Minibinder mutations against a Sporichthya TlpA family protein disulfide reductase

A tryptophan directly before a Cys-Ala-Pro-Cys motif marked one side of the binding site on the target, a TlpA family protein disulfide reductase from Sporichthya. The binder was a helical protein of 69 residues. All structures and binding changes described here were predicted by computation, and none was observed experimentally.

Target sequence (possibly one domain of the protein): MSALAFSLVACGTKDGPVTPGGEDGFISGDGTVTILSPDERGDPIELAGPKIGGGTIDLAAYRGKVVLINVWGSWCAPCREEAPYLQAAWDQAGSSGDVQFLGLNTKDDAAGAAEAFERRFGITYPSLDDDNGSLLLTFRRTIPPQAIPSTLVLDRQGRVAARIIGPGSRGTFVGLVDRIRSEA

Starting binder: DDDDEILDEYYDYYLRKIKETDNEEFRLHYIYQAYYIKPDKEYVEELKKYVPSEIFDEYLKYLKKYYDR

Backbone model:
């Protein structure tokens, strides 16, 4: 009788694609979700830059929190589709104080079209202003240039812990944030 | 090698969305995203199957003005 050596590694099971539909007010954005175990995560992300509307954002200030970063542009049709879901997810997950949502507005007009987008969809979380796309290069190992929309969830140490390719749903945004925040 | 895997994941997602979506604006967006990832002729010929050939080049020129660095 062969002895069984057990090393159960439940790594990286991905949710399959989801289809649009339903009356619950949320349609899956058909995004592909990847979750990284802690030993698969890279170095903490270092990123700072101007904020839409003035001031700056520095990711180092958010260590200790789970951070969702959504890469978007006002010109991007799937970005417009997911915007209400992102705001609803922020309304739900952001009140605890240990979660922060941030946008990365890339290749856009921050003072014009981007601010109009935020007003139209009632976006209340801040966005970095990345009008020339240079800040997006910070994520080049996980997001190809121009791959918009994409969403990253950073763990409390600032490492990329999850990624959504394409638009997401409120349930997916909240579910990923909750999963990562529940880590020790 | 890791870079190639990530590019393939995004390309496969966009190609799947191109085939699945009924929304023309989304399909054209995903076509541009797939093209940006894999612009070689062999891959572009696959994308042309999903858009009228007479508008593909004009649409691609239009989108390049907004997406190129």
């Amino acid at each position: 009788m062969s002895a069984l050596a057990f090393s159960l590694v439940a790594c990286g099971t991905k949710d399959g694609p989801v289809t649009p539909g339903g009356e619950d007010g949320f349609i899956s954005g058909d995004g592909t979700v990847t979750i990284l175990s802690p030993d698969e995560r890279g170095d903490p992300i270092e990123l700072a830059g101007p904020k839409i509307g003035g001031g700056t954002i520095d990711l180092a200030a958010y260590r200790g929190k789970v951070v969702l970063i959504n890469v978007w542009g006002s010109w991007c049709a799937p970005c417009r589709e997911e915007a209400p879901y992102l705001q609803a997810a922020w309304d739900q997950a952001g009140s605890s104080g240990d979660v922060q949502f941030l946008g990365l507005n890339t290749k856009d007009d921050a003072a014009g079209a981007a601010e109009a987008f935020e007003r139209r969809f009632g976006i209340t979380y801040p966005s970095l202003d990345d009008d020339n796309g240079s800040l997006l290069l910070t994520f080049r190992r996980t997001i190809p240039p121009q791959a918009i929309p994409s969403t990253l969830v950073l763990d409390r140490q600032g490492r990329v812990a999850a990624r959504i390719i394409g638009p997401g749903s409120r349930g997916t945004f909240v579910g990923l944030v909750d999963r990562i925040r529940s880590e020790a | 090698d890791d870079d190639d895997e990530i590019l393939d994941e995004y390309y496969d997602y966009y190609l799947r969305k191109i085939k699945e979506t009924d929304n023309e604006e989304f399909r054209l967006h995903y076509i541009y995203q797939a093209y940006y990832i894999k612009p070689d002729k062999e891959y572009v010929e696959e994308l042309k199957k999903y858009v009228p050939s007479e508008i593909f080049d004009e649409y691609l020129k239009y989108l390049k003005k907004y997406y190129d660095r």

At the start, binder helix 1 lay along the target's Thr142 to Ala147 stretch and the strand bearing Arg163 and Ile165. Helix 2 covered target Cys76 to Glu81 and the backbone of Gln146 and Ile148, while helix 4 reached that tryptophan, Trp75. Each round mutated the binder and compared the result with the parent sequence, the best design up to that point.

In round 1's Y10H + F26L variant, the binder's predicted hold on the target was weaker. Binder Tyr10 had hydrogen-bonded to target Ser150 and the Thr142 backbone while packing against Ile143, Pro144, Ala147, Arg163 and Ile165. Binder Phe26 had covered target Ala77, Pro78 and Glu81. Both replacements were smaller and may have left gaps, but the variant had no reliable pose in which to check.

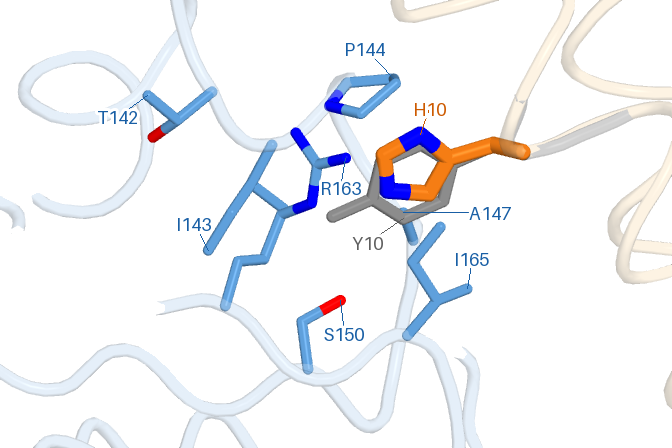
Y10H overlaid on the parent pose near target Pro144, Ser150 and Ile165, with the old side chain gray, the new one orange and target residues blue. Dashes in these pictures mark polar contacts in a single prediction; the text goes by what most predictions agree on, which may be fewer bonds.

Should round 2's E25I + Y30F be adopted, the prediction ran, the target would be held more weakly. Isoleucine could not keep the salt bridge from binder Glu25 to target Arg80, and phenylalanine removed the hydroxyl from binder Tyr30, which lay against target Pro78. The lost charge pair was a plausible cause, though the variant's placement was uncertain.

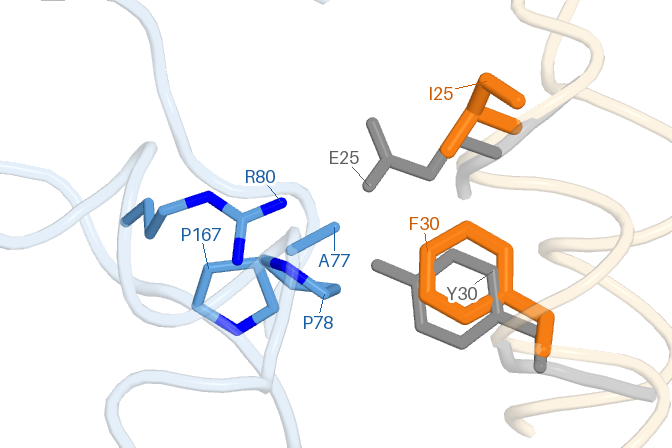
Y30F and E25I overlaid on the parent pose near target Ala77, Pro78 and Arg80.

When round 3 put I6M + E9K + Y10R + Q33S into the binder, predicted affinity fell. No dependable pose emerged. Binder Glu9 had paired with target Arg163, so positive charges at 9 and 10 may have been repelled. Serine was probably too short for Gln33's hydrogen bonds to the target backbone at Gln146 and Ile148, and methionine altered the side chain resting on target Thr142 and Pro144.

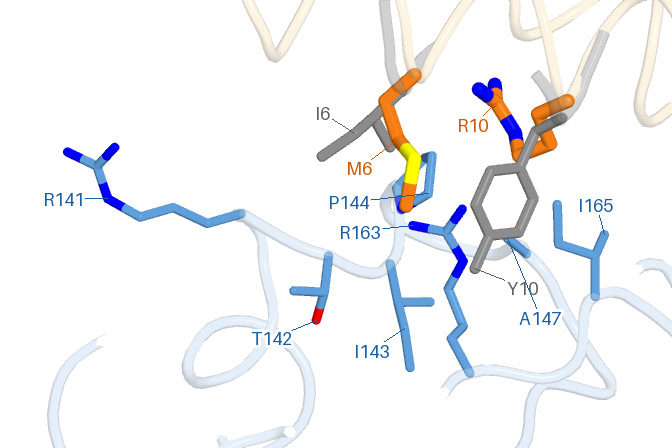
Y10R and I6M overlaid on the parent pose near target Thr142, Pro144 and Arg163.

In round 4, L7F + Y10L weakened modelled binding. Binder Leu7 and Tyr10 had both touched target Pro144. The mutations enlarged the former and took away the latter's ring and hydrogen bonds. With no trustworthy pose, the two effects could not be separated.

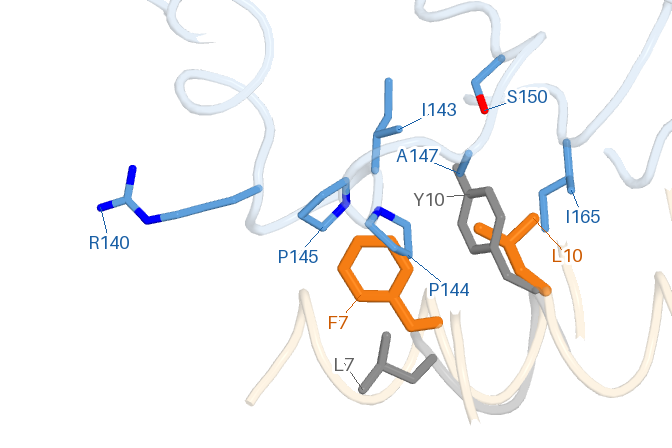
Y10L and L7F overlaid on the parent pose near target Pro144, Ala147 and Ile165.

Computed for Y10H + Y13F + Q33K + Y67K in round 5: weaker binding to the target. The binder could not be placed with confidence. Besides changing Tyr10 again, the set removed the hydroxyl of binder Tyr13 and the ring of binder Tyr67, which had met target Trp75 and Gln146. Lysine at 33 could donate hydrogen bonds but, unlike glutamine, not accept them, perhaps a poor match for the target backbone.

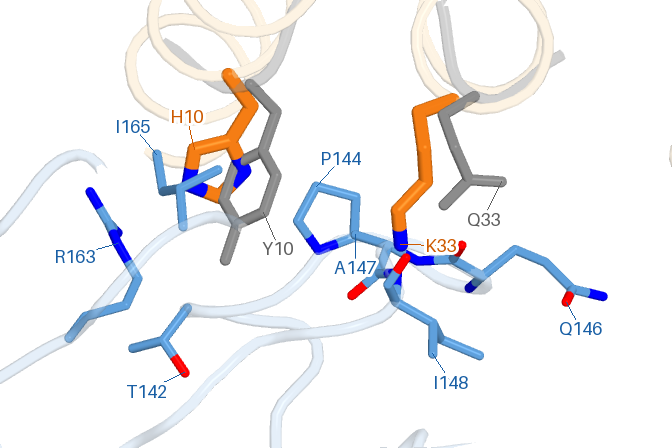
Y10H and Q33K overlaid on the parent pose near target Gln146, Ile148 and Ile165.

Round 6's Y13N + K17R was a predicted loss for binding. Binder Tyr13 had lain across target Thr32, Ile165 and Gly166, whereas Lys17 had no lasting contact. Exchanging a broad ring for a small polar amide was the likelier cause, although the pose was unresolved. The starting design remained the parent sequence.

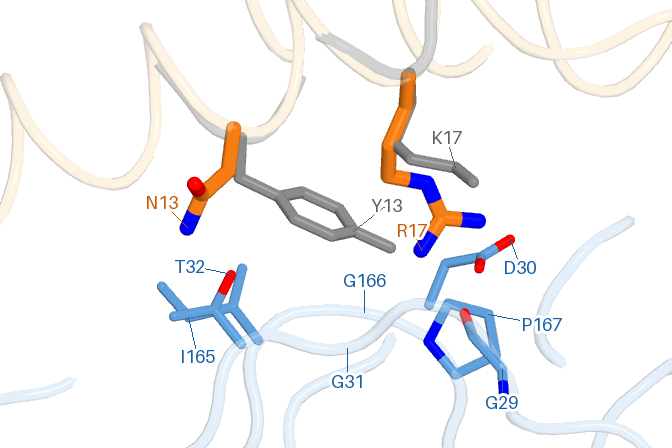
Y13N and K17R overlaid on the parent pose near target Thr32, Ile165 and Gly166.

In round 7's L7Y + Y67L variant, the predicted hold on the target was much stronger. Binder Tyr7 rested on target Pro144 as leucine had, and aromatic rings often stack well on proline. Leu67 kept none of the tyrosine's contacts with target Trp75, Lys107 and Gln146, while binder His29 newly reached Trp75. These changes did not readily explain so large a gain. Both mutations entered the parent sequence.

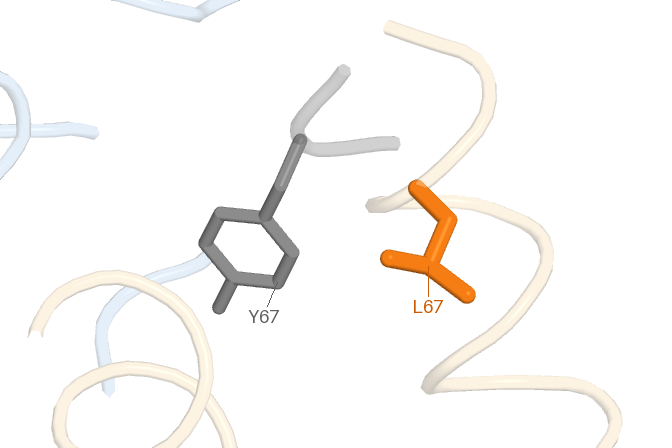
Y67L, with the old binder overlaid on the new pose and no target residue near enough to be drawn.

With round 8's I6V + Y30F adopted, the target was expected to be held more weakly. Binder Ile6 by then touched target Arg141, Thr142 and Pro144, and the shorter valine reached only Thr142. Phe30 still met target Pro78. Lost packing at 6 was the visible explanation, but Y30F had also been in round 2's weaker variant, so its hydroxyl may have mattered. Neither mutation was kept.

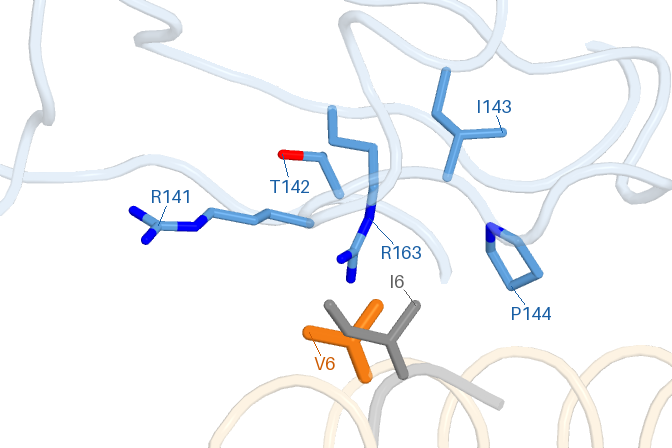
I6V beside target Arg141, Thr142 and Pro144.

When E5V + L63M went into the binder in round 9, computed affinity rose. Binder position 5 stayed clear of the target either way. In helix 4, Met63 reached target Trp75, which leucine had not steadily touched. A long, flexible, sulfur-bearing side chain suits an indole ring, making this the probable source of the gain. Both were carried forward.

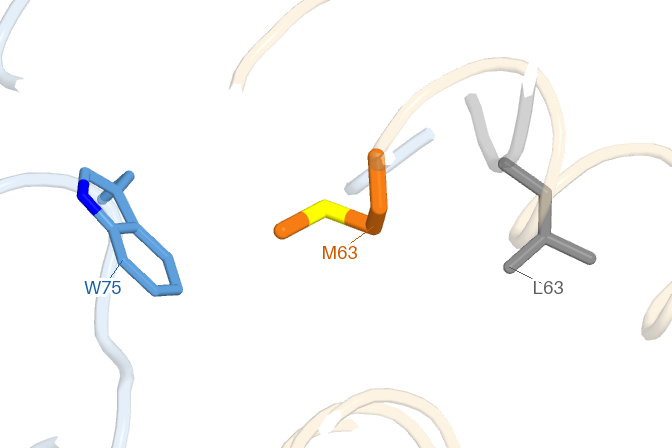
L63M beside target Trp75.

In round 10, I6L + I37L improved predicted binding. Binder Leu6 kept target Thr142 and Pro144 but let go of Arg141, Leu37 stayed on Pro144, and binder His29 gained packing against target Ile148. Leucine is as large as isoleucine but branches farther from the backbone and favors helices more, which may have improved the fit. Both joined the parent sequence.

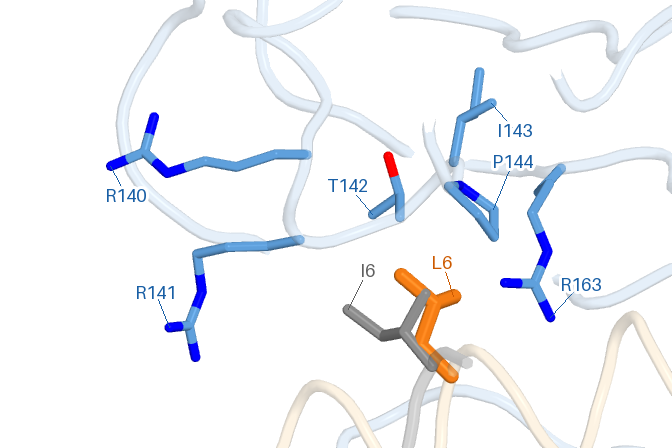
I6L beside target Arg141, Thr142 and Pro144.

Computed for H29W + Y32H in round 11: weaker binding to the target. Binder Trp29 preserved histidine's contacts with target Cys76, Pro78 and Ile148, including the backbone hydrogen bond, and also touched Trp75. However, binder Met63 lost Trp75, and binder Arg69 lost a hydrogen bond to the target's Asp108 backbone. Binder position 32 gave up a faint contact with target Gln146. The bulkier ring may have crowded helix 4 aside, and the pair was dropped.

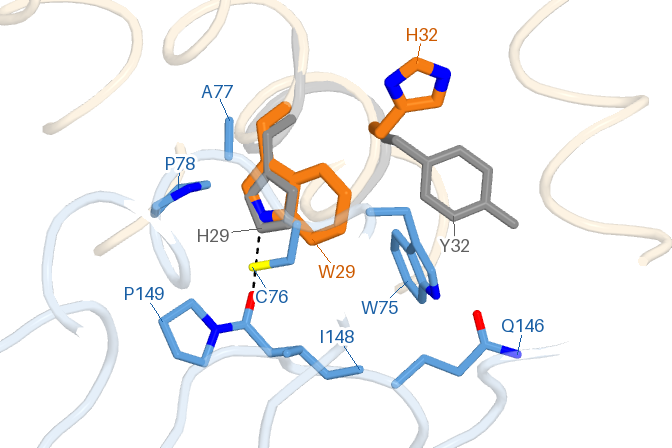
H29W and Y32H near target Trp75, Cys76, Pro78, Gln146 and Ile148.

Round 12's E25D + L67Y was a modelled loss for binding. Binder Asp25, a methylene shorter than glutamate, lost the salt bridge to target Arg80 and only grazed Ala77. Binder Leu67 had by then settled against target Trp75 and Gln146, and tyrosine kept those contacts while adding a backbone hydrogen bond to Gln146. This pointed to the shortened acid, although undoing part of round 7 could also have cost something. The parent sequence stood.

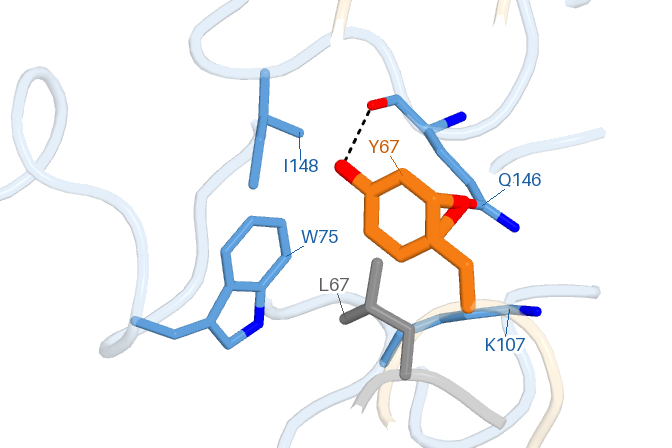
L67Y beside target Trp75, Lys107 and Gln146.

In round 13's Y10A + L15Y + Y32A + Y43K variant, the computed hold on the target was stronger. Binder Ala10 gave up tyrosine's broad packing and its hydrogen bond to target Ser150, merely brushing Pro144 and Ile165. Binder positions 15, 32 and 43 had no steady contacts afterward. The pose shifted: binder Tyr14 reached target Ala147, Leu37 reached Gln146, and Lys65 formed a salt bridge with Asp109. In exchange, binder Tyr7 and Tyr36 left target Pro145, and His29 stopped packing on Ile148.

Histidine, arginine and leucine at 10 had all appeared in weaker variants, so perhaps only a very small residue allowed this reseating. Position 10 was never changed alone, however, and the whole set was carried forward.

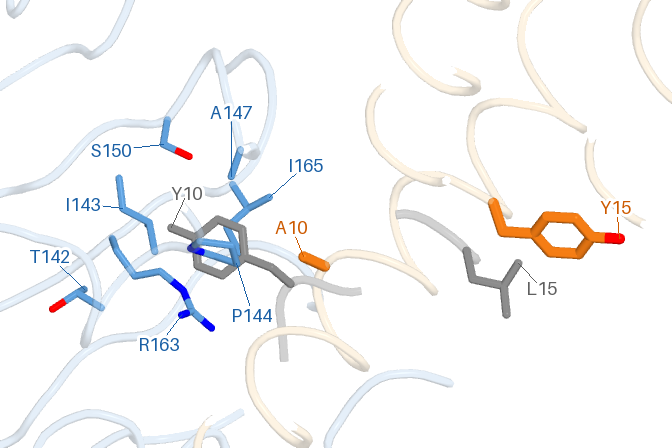
Y10A and L15Y, with target Pro144, Ala147, Ser150 and Ile165 among the residues drawn.

Were round 14's H29D + Y66K adopted, the target was predicted to be held more weakly. Binder Asp29 stayed on target Pro78 but lost Trp75 and Cys76, and its hydrogen bond moved from the Ile148 backbone to that of Ala77. Binder Lys66 still touched target Trp75 and gained a salt bridge to Asp109, but lost tyrosine's packing on Lys107. Binder Leu67 left Trp75, while Ala10 gained packing on target Pro144. The new contacts apparently did not repay the thinner cover around the tryptophan, and neither mutation stayed.

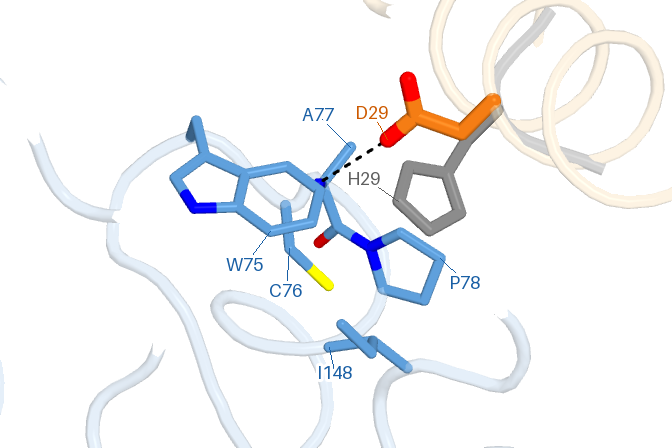
H29D beside target Trp75, Cys76, Ala77, Pro78 and Ile148.

When round 15 introduced L6F + E25Y, predicted affinity fell sharply. The pose moved, and binder Phe6 met target Thr142 and Arg163, leaving Ile143 and Pro144. Binder Tyr25 abandoned target Ala77 and Arg80 for Leu8, near the target's N terminus, and binder Leu67 lost its backbone hydrogen bond to target Gln146. An oversized ring at 6 and the missing salt bridge could both have contributed. The pair was discarded.

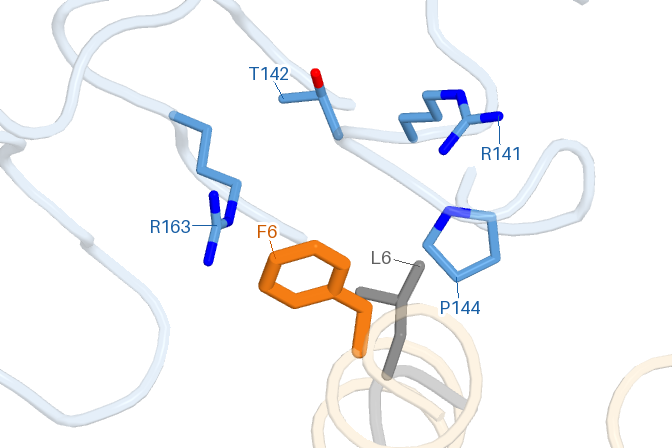
L6F near target Thr142, Pro144 and Arg163, with the old binder overlaid on the new pose.

In round 16, D2P + E20D + F26D + L37F greatly weakened modelled binding. No reliable pose was found. Binder positions 2 and 20 had made no steady contact. Asp26 replaced the ring covering target Ala77 and Pro78 with a negative charge near Glu81, a likely mismatch, and Phe37 may have been too bulky for leucine's place against target Pro144 and Gln146. None was retained.

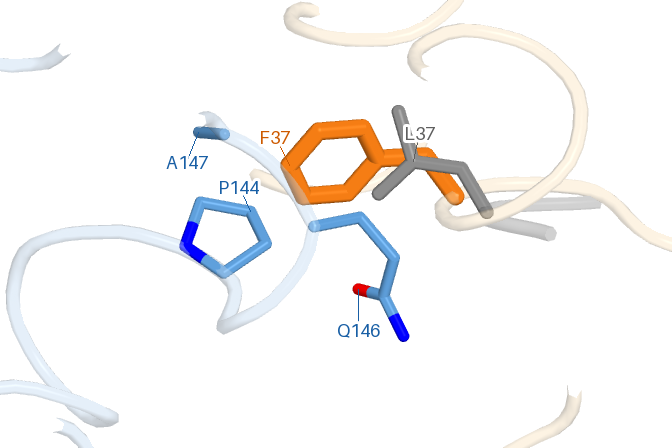
L37F overlaid on the parent pose near target Pro144, Gln146 and Ala147.

Computed for Y7I + Q33W in round 17: much weaker binding to the target. Isoleucine removed the binder's ring from target Pro144, and tryptophan put a large indole where Gln33 had hydrogen-bonded to the target backbone at Gln146 and Ile148. Either could have been responsible, since the variant's position was too uncertain to interpret. Both were dropped.

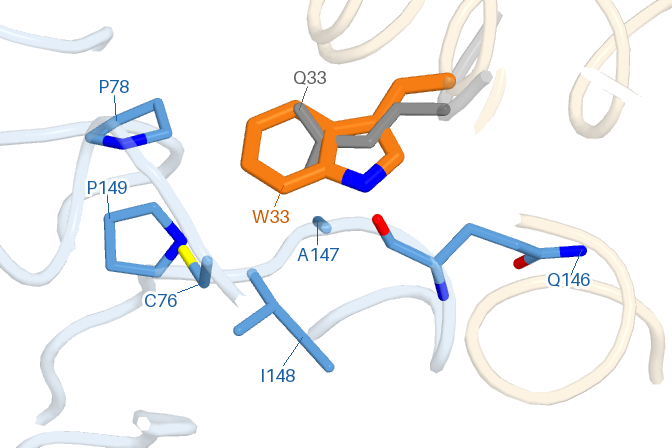
Q33W near target Pro78, Gln146 and Ile148.

The best design overall was the round 13 variant, carrying E5V + I6L + L7Y + Y10A + L15Y + Y32A + I37L + Y43K + L63M + Y67L. It was predicted to bind far better than the start, with a confidently modelled interface.

Final binder: DDDDVLYDEAYDYYYRKIKETDNEEFRLHYIAQAYYLKPDKEKVEELKKYVPSEIFDEYLKYMKKYLDR

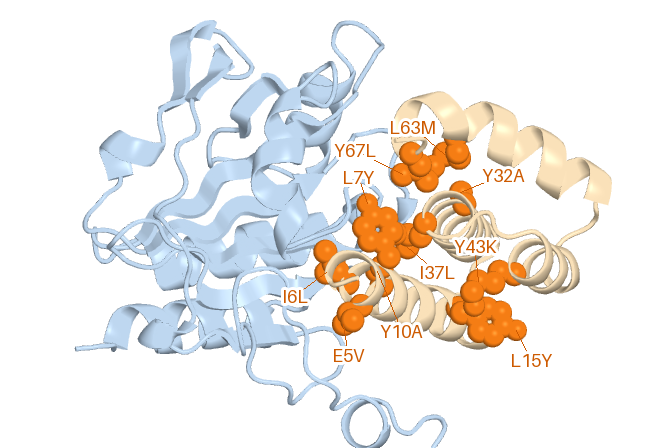
The whole final complex, with the target pale blue, the binder pale orange and side chains that differ from the start as orange spheres.

The predictions favored covering the target's prolines and tryptophan with well-fitted rings and nonpolar side chains, though mutations always came in groups and single-position preferences remained inferences. Around target Pro144, that meant binder leucines at 6 and 37 and tyrosine at 7. Binder Tyr13 and Tyr14 covered target Ile165, with room for alanine at 10, and Phe26 and Tyr30 covered target Pro78. Target Trp75 was enclosed by binder His29, Met63, Tyr66 and Leu67.

The favored polar contacts depended on reach. Binder His29 and Gln33 hydrogen-bonded to the target backbone at Ile148, with Gln33 also engaging Gln146. Binder Glu9, Glu25 and Lys65 paired with target Arg163, Arg80 and Asp109, respectively. The predictions argued against variants that shortened or removed the acid at 25, put positive charge opposite target Arg163, placed aspartate at 26 or 29, replaced Gln33, shrank the side chain at 6 or 13, or forced larger rings into 6, 29 or 37.